# Reading a minibinder interface on a PqqD family protein

An arginine stands out from one strand of this site, offering a positive charge, hydrogen-bond donors and a long stalk to lean against. Beside it lies a patch of alanine, valine and leucine side chains. The surface belongs to a PqqD family protein from Frigoribacterium, and its designed partner is a three-helix minibinder of 64 residues.

Target sequence: MTDGEGTGRGPGEGRVAPAAGGPGAPGGRGAPTVDGRLVVRVSPRVAVARDGDALVVAQLDRSALRRLEGTAAELWARLDGVAAVDDLVDASLADHPGADPAAVREQVAAFVDQLLAEGLVERAERA

Starting binder sequence: SSNRAIEDVPFNSPEDRRRTRAAALRFIRDLRRELRRLPPGSEAYRLTKRNIEDLEEDAARLAA

Modelled complex:
Amino acid sequence: MTDGEGTGRGPGEGRVAPAAGGPGAPGGRGAPTVDGRLVVRVSPRVAVARDGDALVVAQLDRSALRRLEGTAAELWARLDGVAAVDDLVDASLADHPGADPAAVREQVAAFVDQLLAEGLVERAERA
Amino acid sequence: SSNRAIEDVPFNSPEDRRRTRAAALRFIRDLRRELRRLPPGSEAYRLTKRNIEDLEEDAARLAA
Repeated sequence: MTDGEGTGRGPGEGRVAPAAGGPGAPGGRGAPTVDGRLVVRVSPRVAVARDGDALVVAQLDRSALRRLEGTAAELWARLDGVAAVDDLVDASLADHPGADPAAVREQVAAFVDQLLAEGLVERAERA
Repeated sequence: SSNRAIEDVPFNSPEDRRRTRAAALRFIRDLRRELRRLPPGSEAYRLTKRNIEDLEEDAARLAA
């Protein structure tokens, strides 16, 4: 059984991670303002299990259990405390030729912001 | 996976739920091992025990 309690935060309804802050928001607000030089790393309190190309992650200090697939799993694998948001965007564009660069940047920024909000990643200084 | 999703994929298939539950059970096992190394009555012990209980609830929901 899948329900909203075992997944990330929804906007008050039982569904997985809503489109936070950006999509569907009132006009005049663009993508989350995430510095392209921002570097994040997976929190040391997160456990990860691989299931083929999918990942299951849990924040061990909170009740958060998530399944990451596709592009989310690909990006997660790059969160090594060294790659900045700009590097993540570049990697995504290289992996998805023809994708709109602005849309990819918005998606990567939203993903990183969501992971920060859930305590799955934390800020790190770029080495 | 979706052509533009940088998001969690909902647990739609019974197979996805089963595999996610299996991973949760492994996380619980690891936390119980950690719990045995913590001083009883410590804050870390209480927090870890709560997190185990929460993951057990998640695993139970995935089984239903």

All structures and outcomes here come from computation, and none reflects a measured affinity.

That arginine is target Arg67, which initially meets binder Phe11, Asp16 and Thr20. Further along helix 2, binder Ala23, Phe27 and Leu31 face the hydrophobic patch, while helix 3 runs past target Leu60, Ser63 and Leu65. Each design changes the best binder so far, called the parent, and is compared with it.

## 1. A5G and L55F

Binder Ala5, in the opening loop, only grazes target Thr71, and Leu55 in helix 3 just reaches target Ala58 and Leu60. With glycine and phenylalanine in their places, the modelled interface improves, and both changes are carried forward.

Gly5 has no persistent contact, but Phe55 rests against target Ala58, Leu60, Ser63 and Leu65. The binder shifts, and its Asn51 gains a hydrogen bond to target Ser63. The ring plausibly fills space that leucine leaves open, although its effect cannot be separated from glycine's.

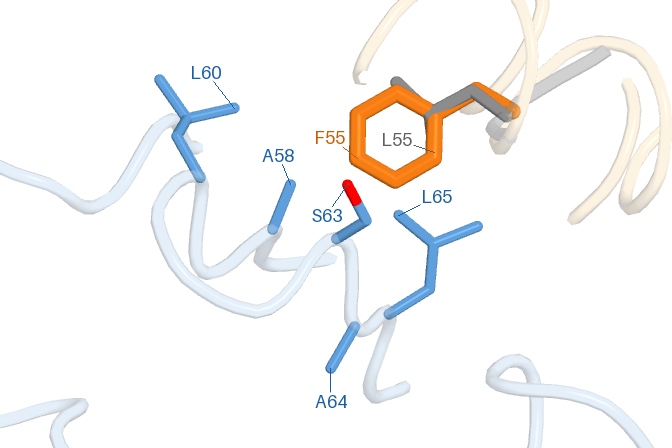
L55F, with the old side chain in gray, the new one in orange, and target Ala58, Leu60, Ser63 and Leu65 in blue. The close-ups each come from a single predicted structure, whose polar contacts are dashed; only those that persist from model to model count as bonds in the text.

## 2. I6V and D58H

In the parent, Ile6 of helix 1 touches target Gln107, and Asp58 of helix 3 lies against target Leu65. The pair of changes is predicted to be severely damaging, so the parent stays.

The binder can no longer be placed reliably. Valine removes a little hydrophobic surface and histidine introduces a ring, and either or both could be responsible.

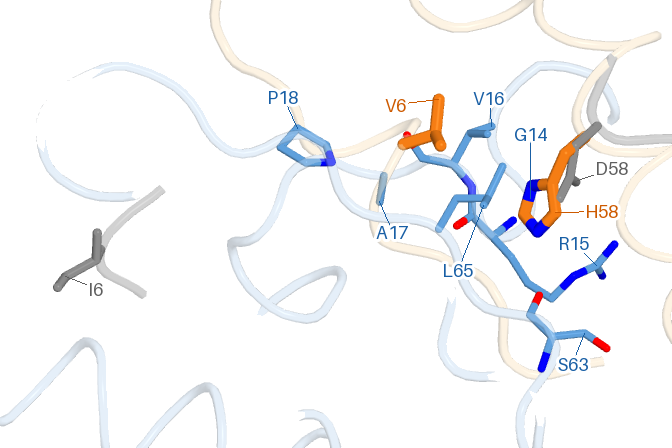
I6V and D58H, shown with target Arg15, Val16, Ser63 and Leu65.

## 3. A23Y

Binder Ala23, in helix 2, sets its methyl group against target Val56. With tyrosine here, the modelled interface deteriorates sharply, and the change is dropped.

No dependable arrangement of the complex emerges. Alanine lets a helix approach a strand closely, and a large ring probably does not fit the gap.

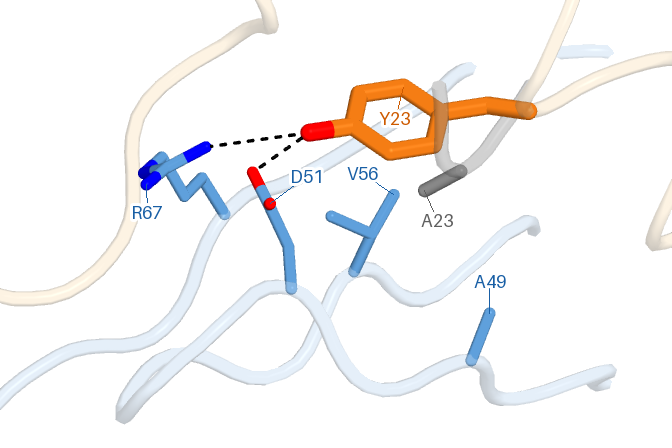
A23Y beside target Ala49, Asp51, Val56 and Arg67.

## 4. D8E and F27M

Binder Asp8 in helix 1 touches target Ala20, while Phe27 in helix 2 spans target Ala47, Val48, Ala49, Val56, Ala58 and Leu65. Together the changes are predicted to be damaging, and neither is kept.

Glu8 now meets target Arg66. Met27 retains the ring's partners and adds target Val57, but the binder moves and its Asp16 loses the salt bridge to target Arg67. A flexible chain may fill the patch less snugly than a flat ring, though the change at position 8 could also contribute.

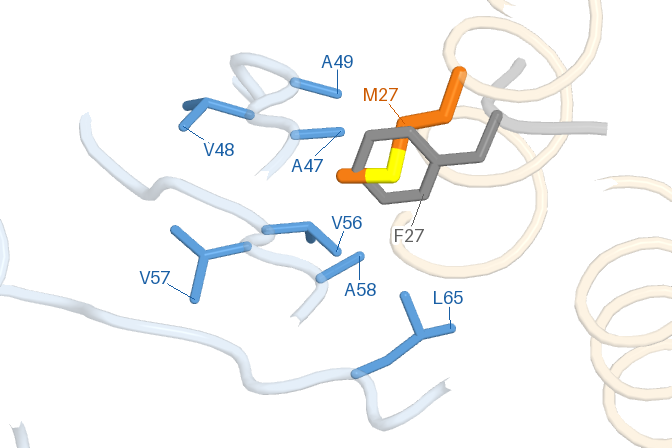
F27M among target Ala47, Val48, Ala49, Val56, Val57, Ala58 and Leu65.

## 5. A23Q

Glutamine replaces binder Ala23, the helix 2 neighbour of target Val56. The modelled interface deteriorates greatly, and alanine stays.

The binder's position becomes uncertain. Even a flexible side chain seems too long here, and its amide would be a poor partner for valine.

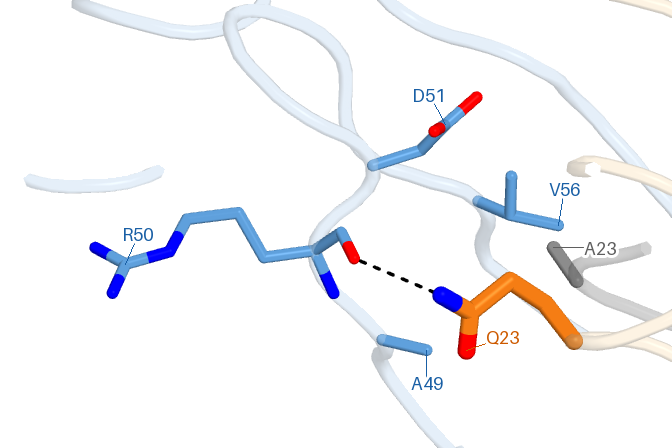
A23Q with target Ala49, Arg50, Asp51 and Val56.

## 6. D58Q

Binder Asp58 holds a negative charge on helix 3 against hydrophobic target Leu65. Glutamine is predicted to be advantageous, and this design becomes the parent.

Gln58 forms a hydrogen bond to the backbone of target Ser63. As the binder shifts, its Glu34 gains a salt bridge with target Arg45, while its Asn51 stops pressing against target Leu60. The likely benefit is that glutamine reaches further, carries no charge and can donate a hydrogen bond, which a carboxylate cannot.

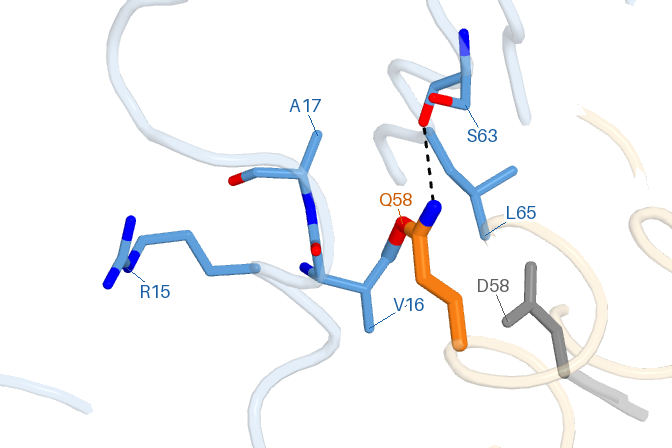
D58Q near target Arg15, Val16, Ala17, Ser63 and Leu65.

## 7. E7W and F55I

Binder Glu7 in helix 1 has no lasting target contact, whereas Phe55 in helix 3 covers target Ala58, Leu60, Ser63 and Leu65. This combination is predicted to be highly damaging and is discarded.

No trustworthy placement remains to inspect. Isoleucine may cover less of the patch, or tryptophan may crowd the neighbouring target helix, and this design cannot distinguish the two.

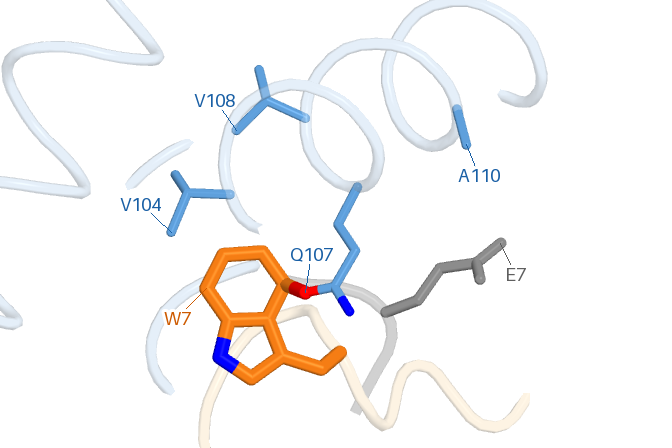
E7W alongside target Val104, Gln107, Val108 and Ala110.

## 8. N3I

Asn3, in the binder's opening loop, contacts target Ala99. On changing it to isoleucine, the modelled interface deteriorates badly, so asparagine is retained.

Ile3 lies against target Thr71 and Gln107, and the binder adopts a different pose. A hydrophobic side chain here may favor a competing arrangement, making local contacts at the expense of the overall fit.

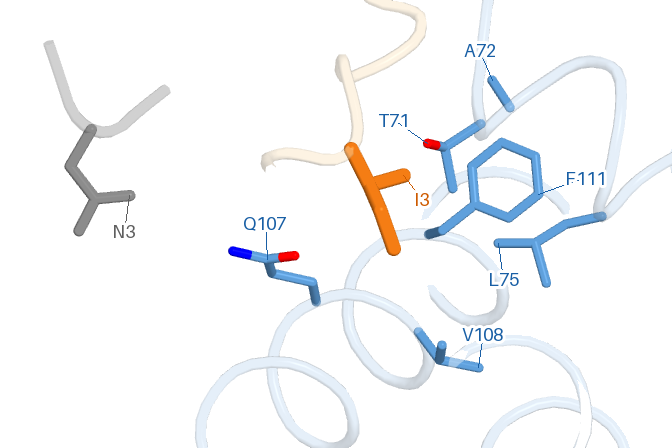
N3I with target Thr71, Ala72, Leu75, Gln107, Val108 and Phe111.

## 9. D16H

Binder Asp16, early in helix 2, meets target Arg67 through packing, a salt bridge and a backbone hydrogen bond, but sits near the like charges of target Asp51 and Glu69. Histidine is predicted to be very damaging, and the parent stands.

His16 still touches target Arg67 and hydrogen-bonds to target Glu69. However, the binder shifts, and its Arg19 gives up the salt bridge with target Asp51 and settles against target Arg67. Accommodating the bulkier ring probably disturbs this neighbouring network.

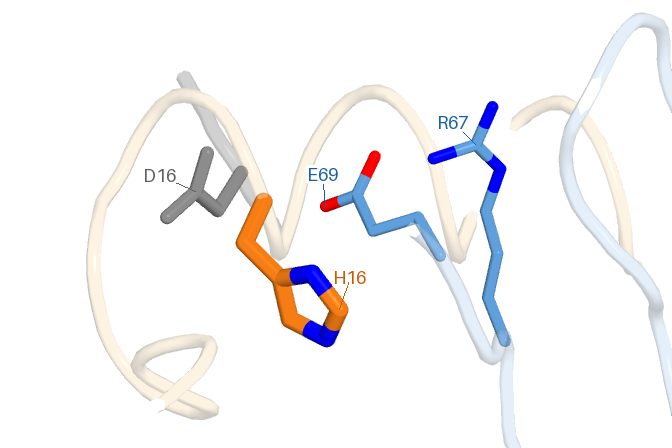
D16H next to target Arg67 and Glu69.

## 10. F11Y and R26W

Binder Phe11 in helix 1 brushes target Arg67, and Arg26 in helix 2 makes marginal contact with target Ala49. The modelled interface deteriorates steeply, and both changes are left behind.

The prediction does not settle on a convincing complex. Added bulk could matter at either position, but the light original contacts do not explain so large a loss.

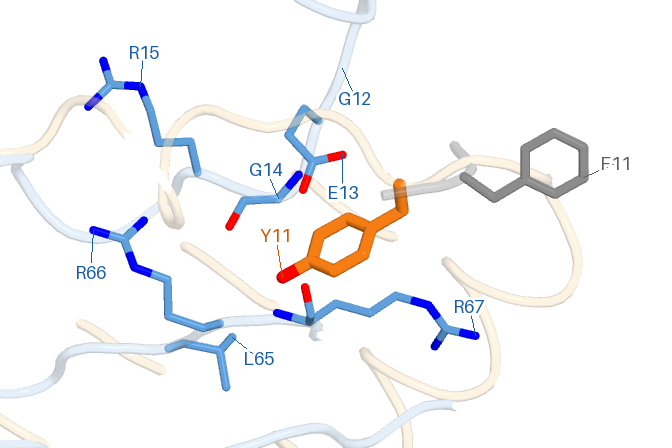
F11Y with target Glu13, Arg15, Leu65, Arg66 and Arg67.

## 11. Q58Y

Tyrosine replaces binder Gln58, which links helix 3 to the backbone of target Ser63. The change is predicted to be strongly damaging, so glutamine remains.

The binder lacks a reliable position. A rigid ring probably cannot reproduce the amide's hydrogen bond in the available space. Histidine's result in design 2 fits this reading, though it comes with another change.

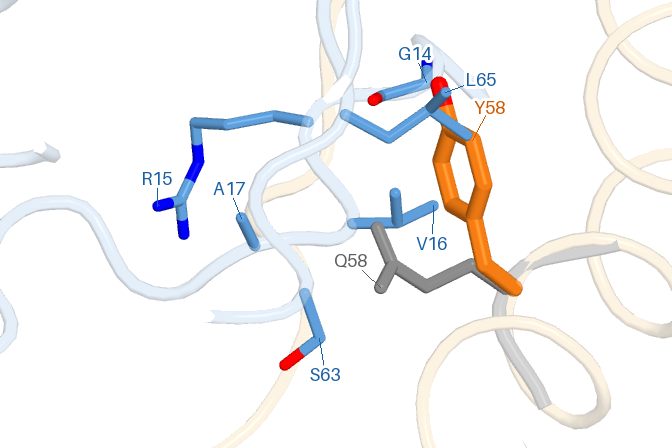
Q58Y beside target Arg15, Val16, Ser63 and Leu65.

## 12. P10V and L62E

Binder Pro10 in helix 1 lightly contacts target Glu69, and Leu62 in helix 3 skims target Leu65. With both replaced, the modelled interface deteriorates severely, and the parent is unchanged.

New contacts cannot be assigned with confidence. Losing proline may alter the local backbone, while glutamate puts a charge near a hydrophobic side chain. Neither explanation is tested alone.

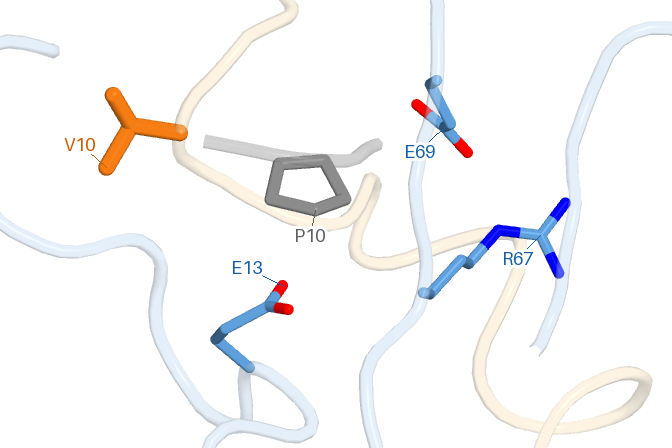
P10V near target Glu13, Arg67 and Glu69.

## 13. L31G

Binder Leu31 in helix 2 leans on target Leu60. Removing its side chain is predicted to be deeply damaging, and leucine is kept.

The complex has no well-supported arrangement. Glycine both removes hydrophobic contact and tends to destabilize helices, so the interface and the binder's fold may each suffer.

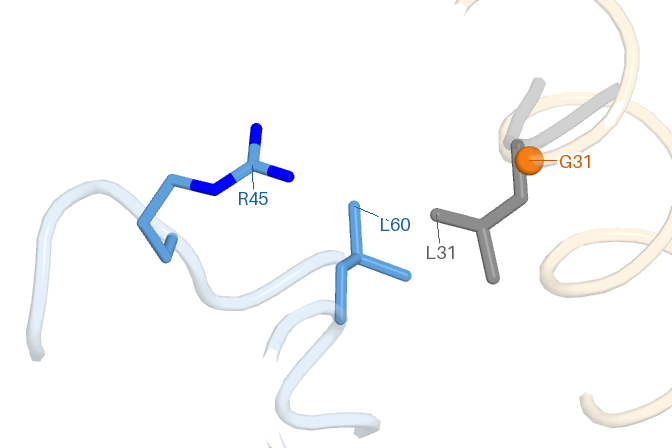
L31G with target Arg45 and Leu60.

## 14. A23M

Methionine takes the place of binder Ala23, opposite target Val56. The modelled interface deteriorates drastically, and the change is set aside.

The docking is again uncertain. Aromatic, polar and hydrophobic replacements all fare poorly here, which points to size as the shared problem.

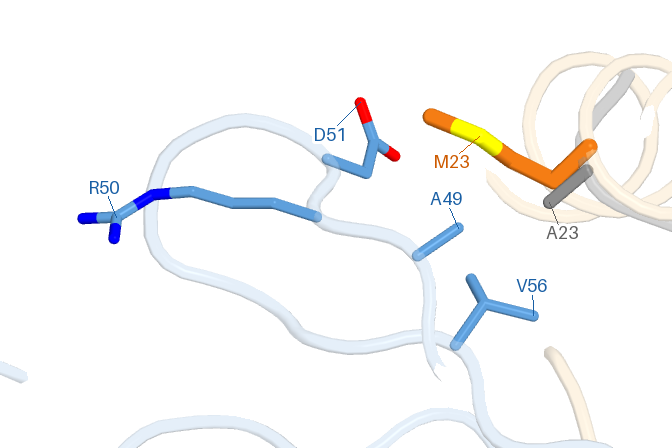
A23M facing target Ala49, Arg50, Asp51 and Val56.

## 15. E34D

Binder Glu34 in helix 2 forms a salt bridge with target Arg45. Aspartate, with the same charge on a shorter chain, is predicted to be very damaging and is not adopted.

Asp34 makes no consistent target contact, and the binder shifts. The charge apparently needs glutamate's extra methylene group to reach its partner.

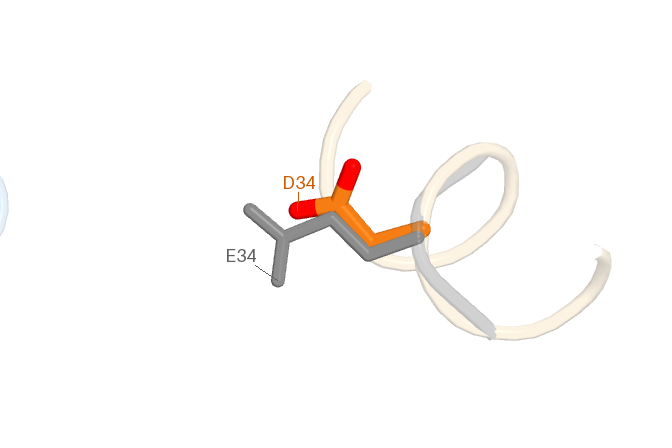
E34D, with no target residue close enough to be drawn.

## 16. F27W

Tryptophan replaces binder Phe27, whose ring lies across the strand patch around target Ala47, Val56 and Ala58. The modelled interface deteriorates greatly, leaving phenylalanine in place.

No credible placement is found. The larger double ring probably exceeds the room between helix 2 and the target strands.

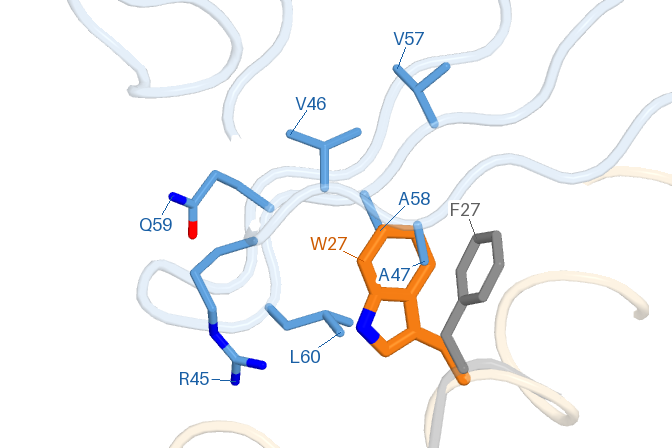
F27W among target Arg45, Ala47, Val57, Ala58 and Leu60.

## 17. N12M

Binder Asn12 sits in the loop between helices 1 and 2, without a regular target partner. With methionine there, the modelled interface improves, and the change is carried forward.

Met12 itself only grazes target Arg67, but the binder shifts. Its Ser2 gains a backbone-to-backbone hydrogen bond with target Glu69, and its Asn3 hydrogen-bonds to target Arg66 and contacts target Leu68. Binder Ile6 meanwhile leaves target Gln107 and Phe111. The benefit seems indirect, arising from the repositioned opening loop, though the contacts do not show how methionine causes this.

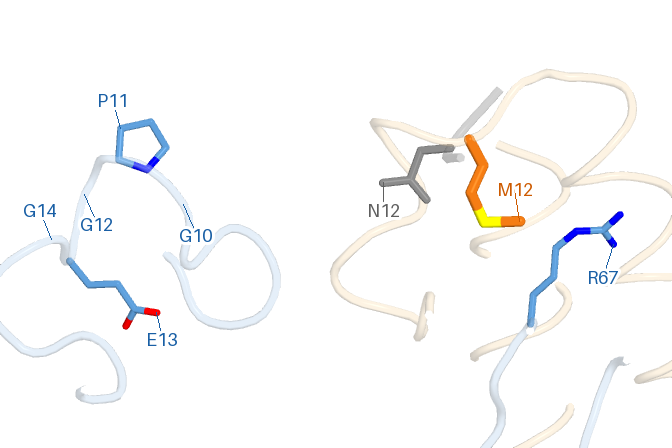
N12M with target Gly10, Pro11, Gly12, Glu13, Gly14 and Arg67.

## 18. D16S

Serine replaces binder Asp16, which forms a salt bridge with target Arg67 while lying close to target Glu69. The change is predicted to be tolerated, with the modelled interface about level, and the parent is retained.

Ser16 still contacts target Arg67, and binder Asn3 gains a backbone hydrogen bond to target Arg66. Relief from repulsion may offset the lost salt bridge. Taken with histidine's result, this suggests that compactness matters more here than charge.

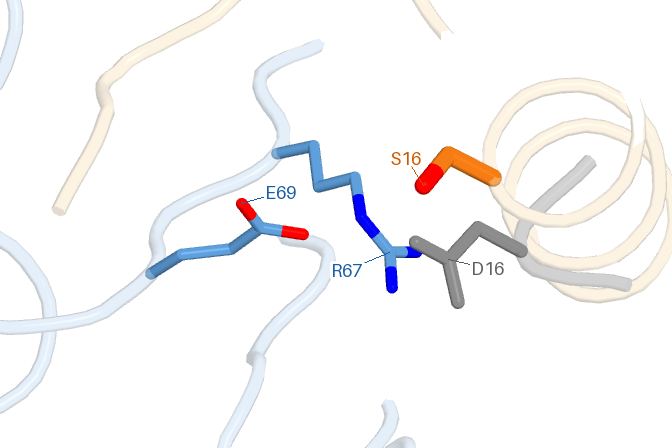
D16S beside target Arg67 and Glu69.

## The resulting binder

Design 17 is the best overall. It carries A5G, N12M, L55F and D58Q, and its interface is confidently predicted and ranks far above the starting one.

Final binder sequence: SSNRGIEDVPFMSPEDRRRTRAAALRFIRDLRRELRRLPPGSEAYRLTKRNIEDFEEQAARLAA

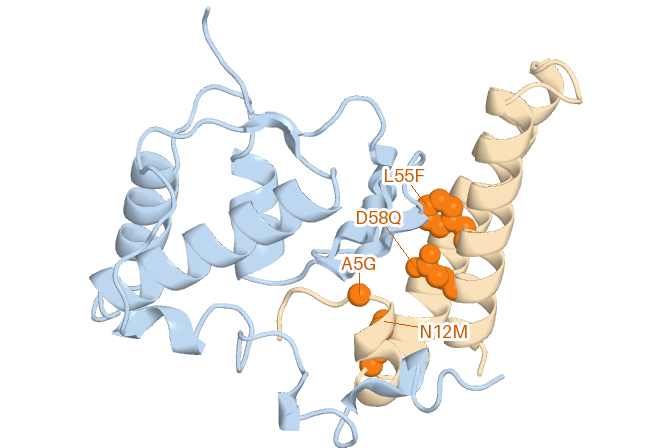
The whole final complex, with the target in pale blue, the binder in pale orange and the side chains that differ from the start as orange spheres.

## What this target wants

The predictions favor a closely fitted hydrophobic centre: binder Ala23 against target Val56, Phe27 across the target strands, and Leu31 and Phe55 around target Leu60. Support for Phe55 comes only from paired changes.

Around this centre, they favor polar side chains of suitable reach. Binder Glu34 pairs with target Arg45, Arg19 with target Asp51 and Thr20 with target Arg67, while Asn51 and Gln58 hydrogen-bond along target Leu60 to Ser63. Of these, only positions 34 and 58 are varied directly. Binder position 16 accepts a compact aspartate or serine, and methionine at 12 accompanies an opening loop that pairs its backbone with target Arg67 and Glu69.

The predictions argue against enlarging binder Ala23, placing tryptophan at 27 or glycine at 31, shortening Glu34, putting rings at 16 or 58, and replacing polar Asn3 with isoleucine.